The target is an allene oxide cyclase barrel-like domain-containing protein from Pseudonocardiaceae.

Target sequence: MTAENSGYATGTVEIVSYQDNRLGPADPSGIELLYTITEFQYTGGMDGRGYHVYIQRVHSDTGPFRVMARVVGSLGGRSGTFVTEGTGTRRPTGPVDVDWHIVEGSGTGELTGATGSGTVTTTDDGVVRYTLSYQLPQGRSTVTSSWGGG

Starting minibinder: GEEEARAFLSRYSPELLKKALAFVLRKRRERREGEPIYLDREEARRHVPDEEVPPFFFIAIQFSSPENRRLRRLAVRRFFR

Backbone model:
């Protein structure tokens, strides 16, 4: 194990696009199912584009949701893609907090083998912030995979 | 509930709220039958100064959501009758 196995990424998210839909008709239970497709631009320790789908179960303006996403870009200066899963609770007109993690086995490129977990939060002024503690279990710290100049 | 909706509407300037609500209502009128409301940040940029885009777009998202009907109805009553 090398000292380069772990990292901590923070930063901000711009919501690039947003689409919110009812899944199926309303019924007498008062429970609504919603799906939300949104695109995020990550800046900071992560730098790239995220493609997200949320599925929400809402009753009286609140309820749990699950999110799955693919992130394309870089994490800690390493390029590739990965998939995340997350959960949270929708609150009426309030900030939304998501607990999320990297799906094990989903990393590609320089992010192969990445794992991690973190949060996404929205502040009252509409700024979205994230955290991600991550690990690369093989510690790819050598230069044996370099192709430049030589 | 209604208390949270009123608190939300008190958090932002009436001008910003009106602009965001108008933006969403126009998107609702213009959508194809059966399609969801689609909100794009670059389009939103045309309606407010750059520094106001984050709160503007956040408000628009809240007004566009199906689960926020009470918020949207209260805002329409307050600003557009």
């Amino acid at each position: 194990m090398t000292a380069e196995n772990s990292g901590y990424a923070t930063g901000t998210v711009e919501i690039v696009s947003y689409q919110d839909n009812r899944l199926g008709p309303a019924d007498p239970s008062g429970i609504e199912l919603l799906y939300t497709i949104t695109e995020f631009q990550y800046t900071g320790g992560m730098d790239g584009r995220g493609y997200h789908v949320y599925i929400q179960r809402v009753h009286s303006d609140t309820g749990p949701f699950r999110v799955m996403a693919r992130v394309v870009g870089s994490l800690g200066g390493r390029s590739g893609t990965f998939v995340t899963e997350g959960t949270g609770t929708r609150r009426p007109t309030g900030p939304v907090d998501v607990d999320w993690h990297i799906v094990e086995g989903s990393g590609t490129g320089e992010l192969t083998g990445a794992t991690g977990s973190g949060t996404v939060t929205t502040t009252d002024d509409g700024v979205v912030r994230y955290t991600l503690s991550y690990q690369l279990p093989q510690g790819r710290s050598t230069v044996t995979s370099s192709w430049g100049g030589g | 509930g209604e208390e949270e909706a009123r608190a939300f509407l008190s958090r932002y300037s009436p001008e910003l709220l009106k602009k965001a609500l108008a933006f969403v209502l126009r998107k609702r009128r213009e959508r194809r039958e059966g399609e969801p409301i689609y909100l794009d940040r670059e389009e939103a940029r045309r309606h407010v100064p750059d520094e106001e885009v984050p709160p503007f777009f956040f408000i628009a998202i809240q007004f566009s959501s199906p689960e926020n009907r009470r918020l949207r109805r209260l805002a329409v009553r307050r600003f557009f009758r």

All structures and effects described here are predictions from a model, and none has been checked by experiment.

What does L39D+E67K do, given that binder L39 lies against target Y18 and pairs with its backbone, while binder E67 forms a salt bridge with target R90? It is predicted to diminish binding sharply, and the starting design remains the current lead. The mutant cannot be placed reliably on the target. Aspartate probably suits the aromatic ring poorly, and lysine may repel R90, but the two effects cannot be separated.

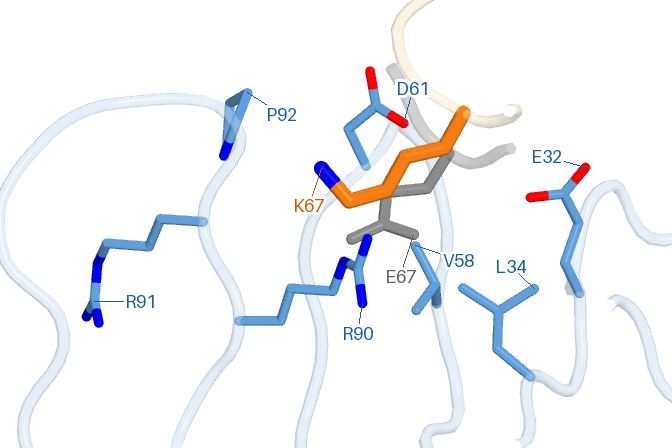
E67K near target V58 and R90, with the old side chain gray, the new one orange and target residues blue. In every panel, a dashed line is a polar contact in that particular model; some don't hold up in repeat predictions, and the text doesn't count them.

How does L39F+P66M fare, changing the leucine beside target Y18 and a loop proline that touches target D20 and L34? The pair is predicted to be neutral and is not kept. F39 preserves the leucine's contacts, while M66 reaches target N21 and R22 and hydrogen-bonds to D20 through its backbone. Extra contacts need not bring a net gain.

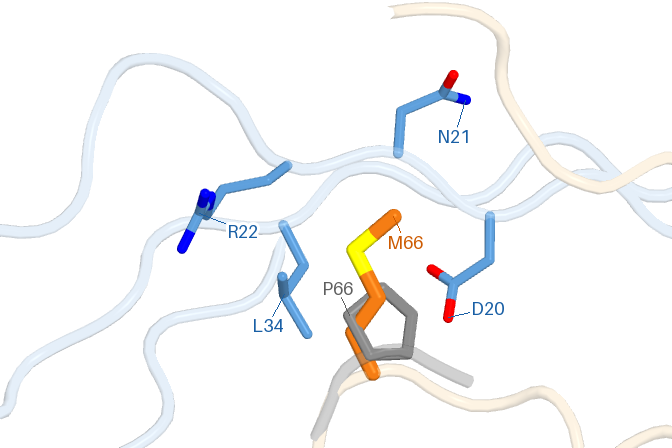
P66M beside target D20, N21, R22 and L34.

In the binder's fourth helix, F57 touches target I15, and I61 touches target I15 and Y18. What follows from F57E+I61G? The modelled interaction gets much weaker, with no dependable bound arrangement. A charge at one position and no side chain at the other probably strip the cover from this hydrophobic patch.

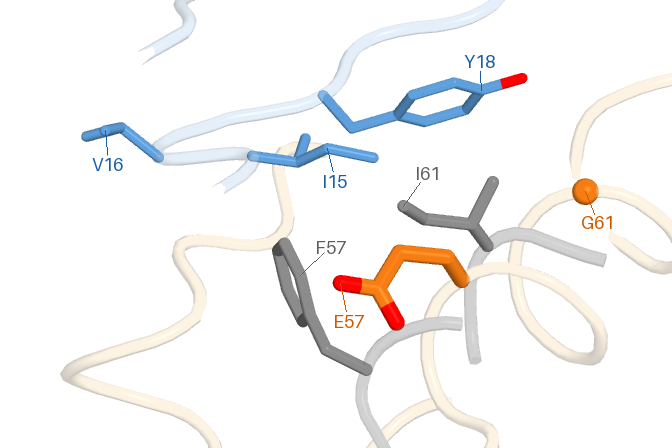
F57E+I61G laid onto the earlier pose, near target I15, V16 and Y18.

What about L39G+R45N, which removes the side chain resting on target Y18 and replaces an arginine that only grazes target E14? This mutant is predicted to be strongly deleterious, and its position on the target is uncertain. Glycine can still make backbone hydrogen bonds, but it offers no side-chain packing and may loosen the loop. R45N may also contribute.

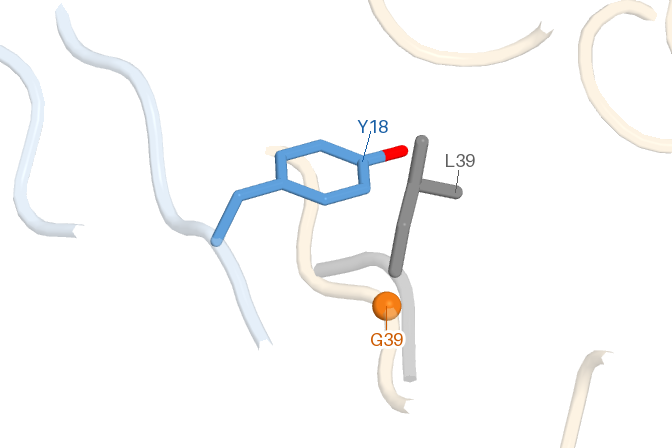
L39G next to target Y18.

Binder P36 lies against target Q19 and N21, while binder R41 contacts target E14, I15 and V16. Does P36H+R41V change anything? Predicted binding stays about the same, so the starting design is retained. H36 adds a hydrogen bond to N21, and V41 keeps only the packing and backbone pairing with V16. That pairing may matter more than the arginine itself, or the edits may offset each other.

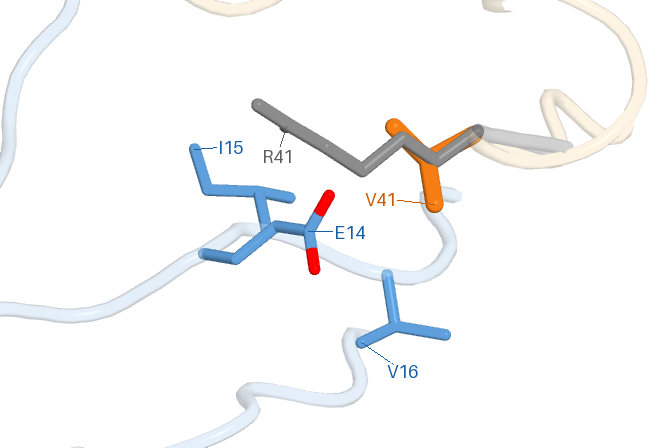
R41V alongside target E14, I15 and V16.

What happens with Y12M+I61P, where the tyrosine hydrogen-bonds to the backbone of target D124 and the isoleucine covers target I15 and Y18? The modelled interaction gets weaker, and no convincing complex emerges. Methionine lacks the tyrosine hydroxyl and proline tends to disrupt helices, so either could be responsible.

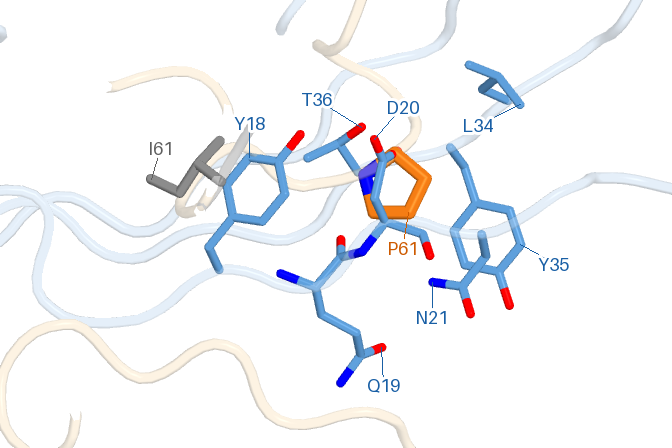
I61P laid onto the earlier pose, near target Y18, D20 and L34.

Binder F8 rests on target T93, and binder S64 just brushes target Y18. How does F8L+S64E compare with the current lead? A large loss of binding is predicted. With no trustworthy pose, the cause is a guess: leucine may fill the aromatic ring's space poorly, or glutamate may bring bulk and charge to the edge of the interface.

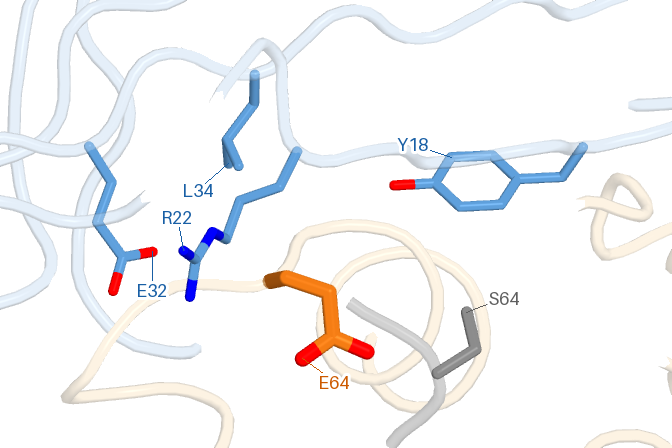
S64E laid onto the earlier pose, near target Y18, R22, E32 and L34.

What is the effect of A5E+P66L, replacing an alanine in slight contact with target T93 and the proline over target D20 and L34? It is predicted to boost binding greatly, and this mutant becomes the current lead. L66 spreads across target D20, N21, R22 and L34, with a backbone hydrogen bond to D20, and binder Y12 now touches target D125. E5 only skims target P92 and T93. The leucine's fit is the likelier cause, although neither edit is tested alone.

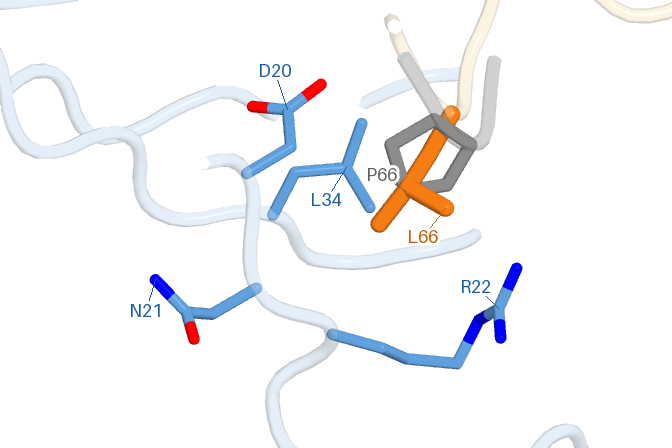
P66L against target D20, N21, R22 and L34.

In this new lead, binder E5 and N68 both lightly touch target P92 and T93. Where does E5A+N68Q take it? The combination is predicted to be deleterious. Q68 gains a hydrogen bond to the backbone of P92, but A5 has no steady partner, and binder Y12, E67 and L71 lose their packing with target D125, L34 and T93, respectively. A local gain may come at the expense of the wider fit.

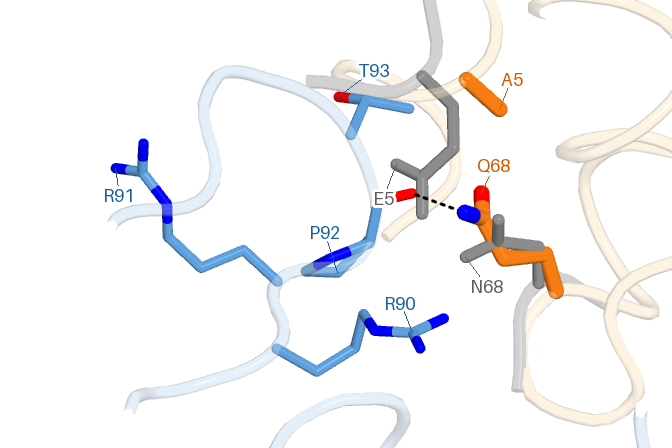
N68Q and E5A near target R90, P92 and T93.

And E5I+P55G, which changes the same peripheral glutamate along with a proline at the fringe of target D125? This one is predicted to be neutral, leaving the current lead in place. I5 grazes target T93, G55 makes no lasting contact, and binder Y12 slips off D125. Glutamate therefore seems dispensable at position 5, which supports L66 as the source of the earlier gain.

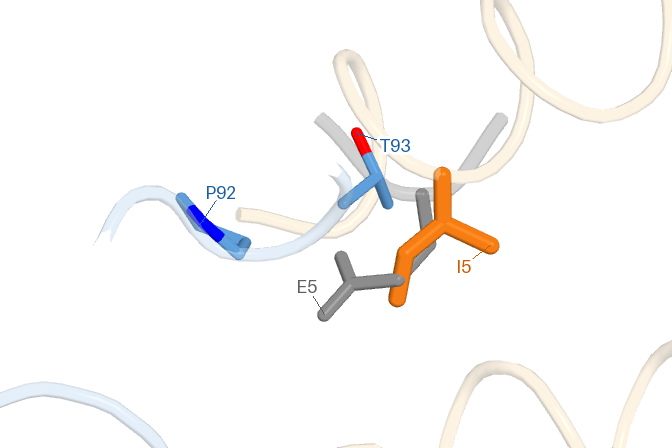
E5I near target P92 and T93.

Binder Y38 lies across target S17 and Q19, and binder L66 covers target D20, N21, R22 and L34. What comes of Y38E+L66M? The modelled interaction weakens. M66 keeps the leucine's partners, while E38 hydrogen-bonds to Q19 but leaves S17, and binder Y12 loses its bond to target D124. The missing aromatic ring may be the cost, though methionine could also fit less snugly.

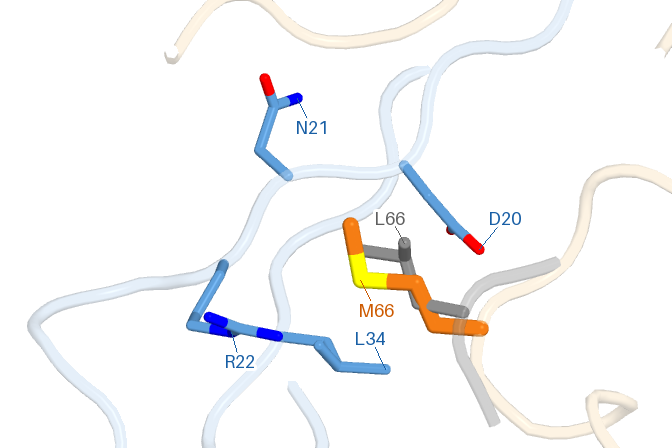
L66M beside target D20, N21, R22 and L34.

Both residues changed in L39Y+S65H meet target Y18, the leucine through packing and backbone pairing and the serine through a hydrogen bond. How does the mutant do? It is predicted to diminish binding markedly. Yet Y39 retains the leucine's contacts, and H65 hydrogen-bonds to both Y18 and target R90. Elsewhere, binder E67 leaves target L34 and binder E5 nears the like-charged target D61. Crowding is possible, but the contacts do not explain so large a drop.

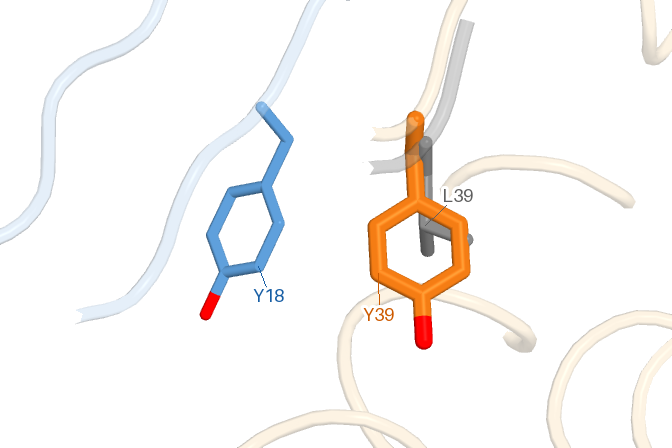
L39Y next to target Y18.

What should be expected of R11N+L39F, given that binder R11 forms a salt bridge with target D124 and L39 sits on target Y18? The modelled interaction becomes far weaker. N11 has no stable contact, whereas F39 still engages Y18. Because L39F appears earlier in a neutral mutant, the lost salt bridge is the main suspect, although the backgrounds differ.

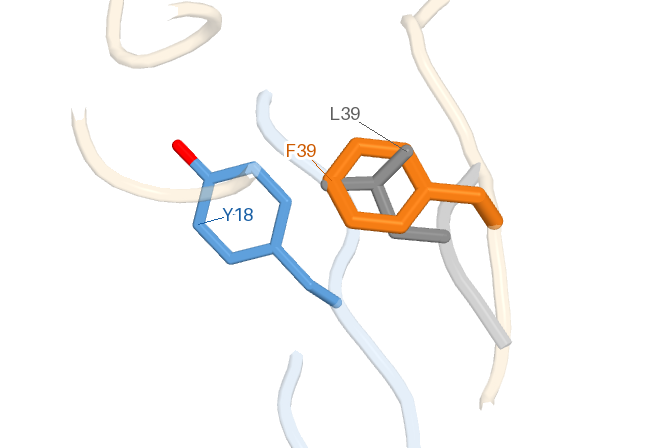
L39F next to target Y18.

Binder P54 scarcely reaches target D125 and G126, while L66 occupies the patch around target L34. What does P54R+L66I bring? It is predicted to be beneficial, and both edits pass into the current lead. R54 forms a salt bridge with target E14 and lies along target G126 and V127, while I66 keeps the leucine's partners. Binder F58 loses touch with target T122. The new charge pair plausibly accounts for the gain, but it is not isolated.

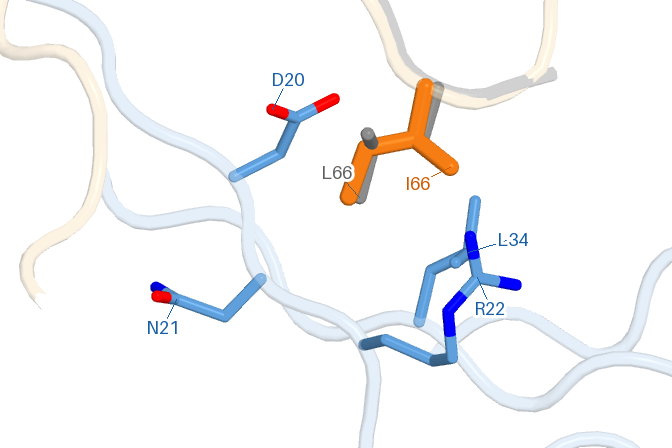
L66I against target D20, N21, R22 and L34.

Binder E67 touches target L34 and V58 and bridges to target R90, but also sits near the acidic target D20. How does I66L+E67A fare, with leucine returning to the neighboring patch? This mutant is predicted to boost binding and takes over as the current lead. L66 keeps the same partners, A67 nestles against V58 and R90, and binder S65 and N68 hydrogen-bond to D20 and R90, respectively. Relief of repulsion near D20 may outweigh the lost salt bridge.

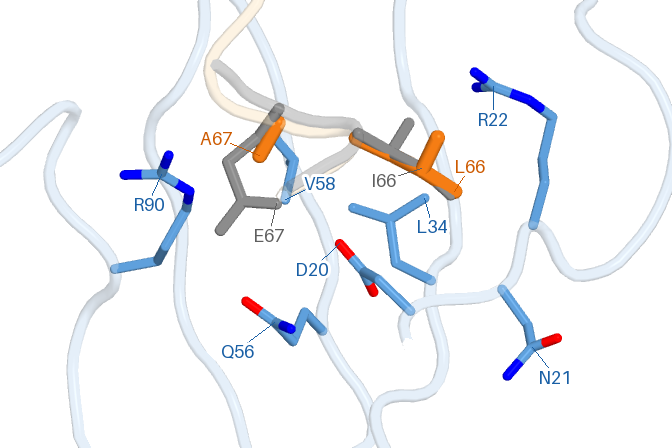
I66L+E67A among target D20, R22, L34, V58 and R90.

What if F8E+L66Q puts polar side chains where phenylalanine meets target T93 and leucine spans target D20, N21, R22 and L34? Weaker binding is predicted. E8 still touches T93, but Q66 holds only D20, and binder Y12, L39 and R69 also lose interactions. The shrunken footprint suggests that position 66 needs a hydrophobic residue, though F8E may share the blame.

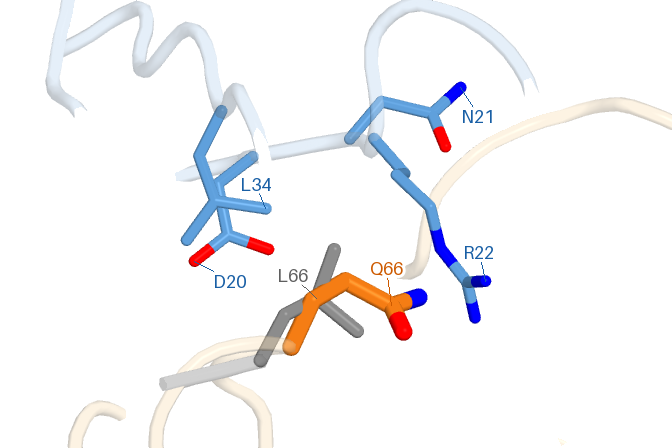
L66Q beside target D20, N21, R22 and L34.

Binder R41 now bridges to target E14 and pairs with the backbone of target V16, while A67 touches target V58 and R90. What does R41I+A67W do? It is predicted to be deleterious. I41 keeps the backbone pairing, and binder R45 picks up a salt bridge to E14. W67 extends to target P92, but the hydrogen bonds from binder S65 to target D20 and binder N68 to R90 disappear. The bulky ring may disturb its own loop.

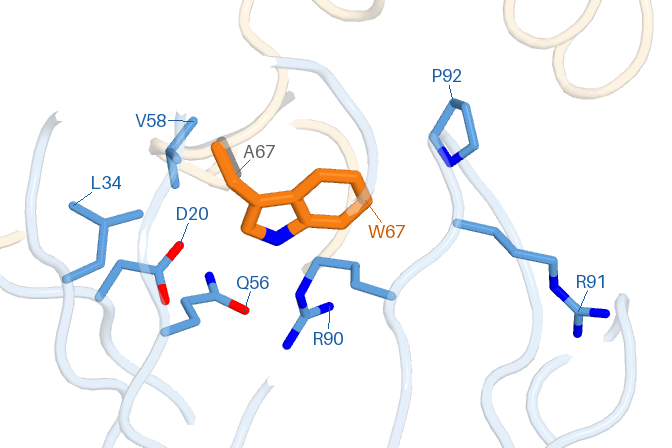
A67W near target D20, V58, R90 and P92.

With binder E5 close to the like-charged target D61, and L66 covering the patch around target D20 and L34, how does E5K+L66E turn out? The modelled interaction gets weaker. K5 gains a salt bridge to D61, but binder R69 and R70 lose their links to that residue. E66 keeps its backbone bond to D20 yet packs only against L34. Lysine may merely displace other partners, while glutamate probably suits the leucine's site poorly.

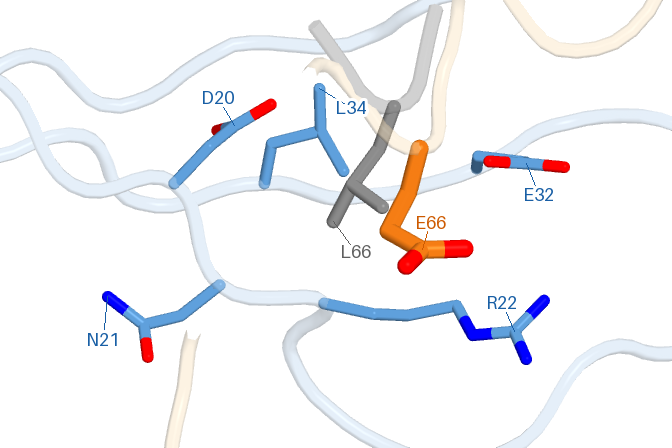
L66E near target D20, R22, E32 and L34.

What is the result of Q62L+A67F, where the glutamine makes only glancing contact with target T93 and the alanine sits against target V58 and R90? It is predicted to diminish binding severely. Neither new residue makes steady contact with the target, and binder R70 loses its backbone bond to target D61. Phenylalanine may not fit the alanine's site, but the larger tryptophan stays in contact there, so size alone is no explanation and Q62L may matter too.

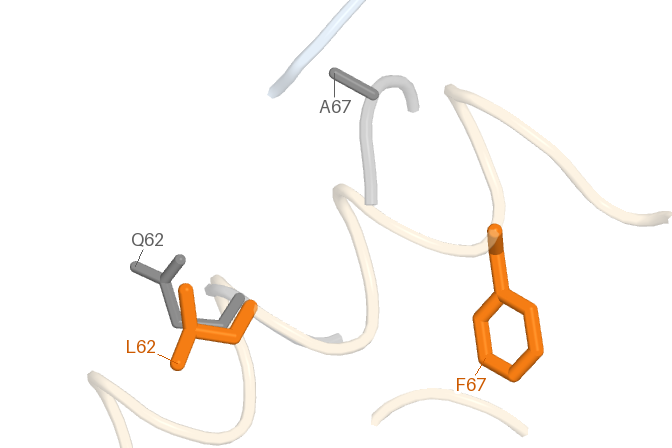
A67F and Q62L, with the old binder laid onto the new pose and no target residue close enough to be drawn.

The best design overall carries A5E+P54R+P66L+E67A. Its interface is modelled with confidence, and it is predicted to bind far better than the starting design.

Final sequence: GEEEERAFLSRYSPELLKKALAFVLRKRRERREGEPIYLDREEARRHVPDEEVRPFFFIAIQFSSLANRRLRRLAVRRFFR

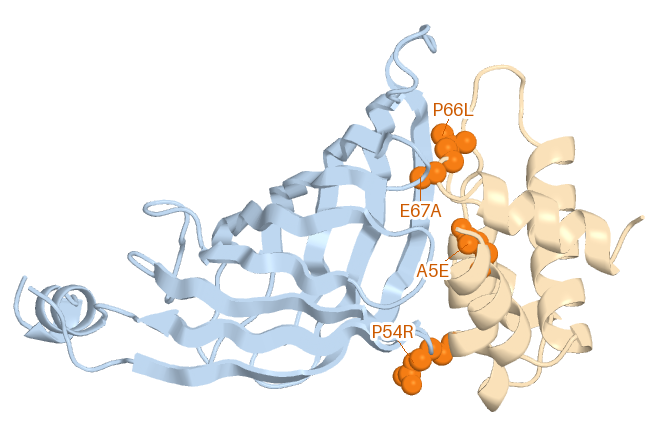
The whole final complex, with the target pale blue, the binder pale orange and side chains that differ from the start as orange spheres.

The predictions favor a binder that follows the target strand from E14 to R22 with backbone pairing and hydrophobic cover. Binder L39 and R41 pair with target Y18 and V16, while binder F57 and I61 shield target I15 and its neighbors. Position 66 does best with leucine or isoleucine, reaching across target D20, N21, R22 and L34, and position 67 with a small, uncharged residue against target V58 and R90. Around this core, the favored design sets arginines opposite the target's acids: binder R11 with D124, R41 and R54 with E14, and R69 with E32 and D61. It also retains the binder aromatics F8, Y12, Y38 and F58, whereas position 5 appears tolerant.

Because the edits come in pairs, the case against any single one is an inference. Still, the predictions argue against aspartate or glycine at binder position 39, charge or helix breakers at 57 and 61, polar side chains at 66, lysine or large aromatics at 67, and loss of the arginine at 11. They also disfavor gaining a new hydrogen bond or salt bridge at the price of the packing around it.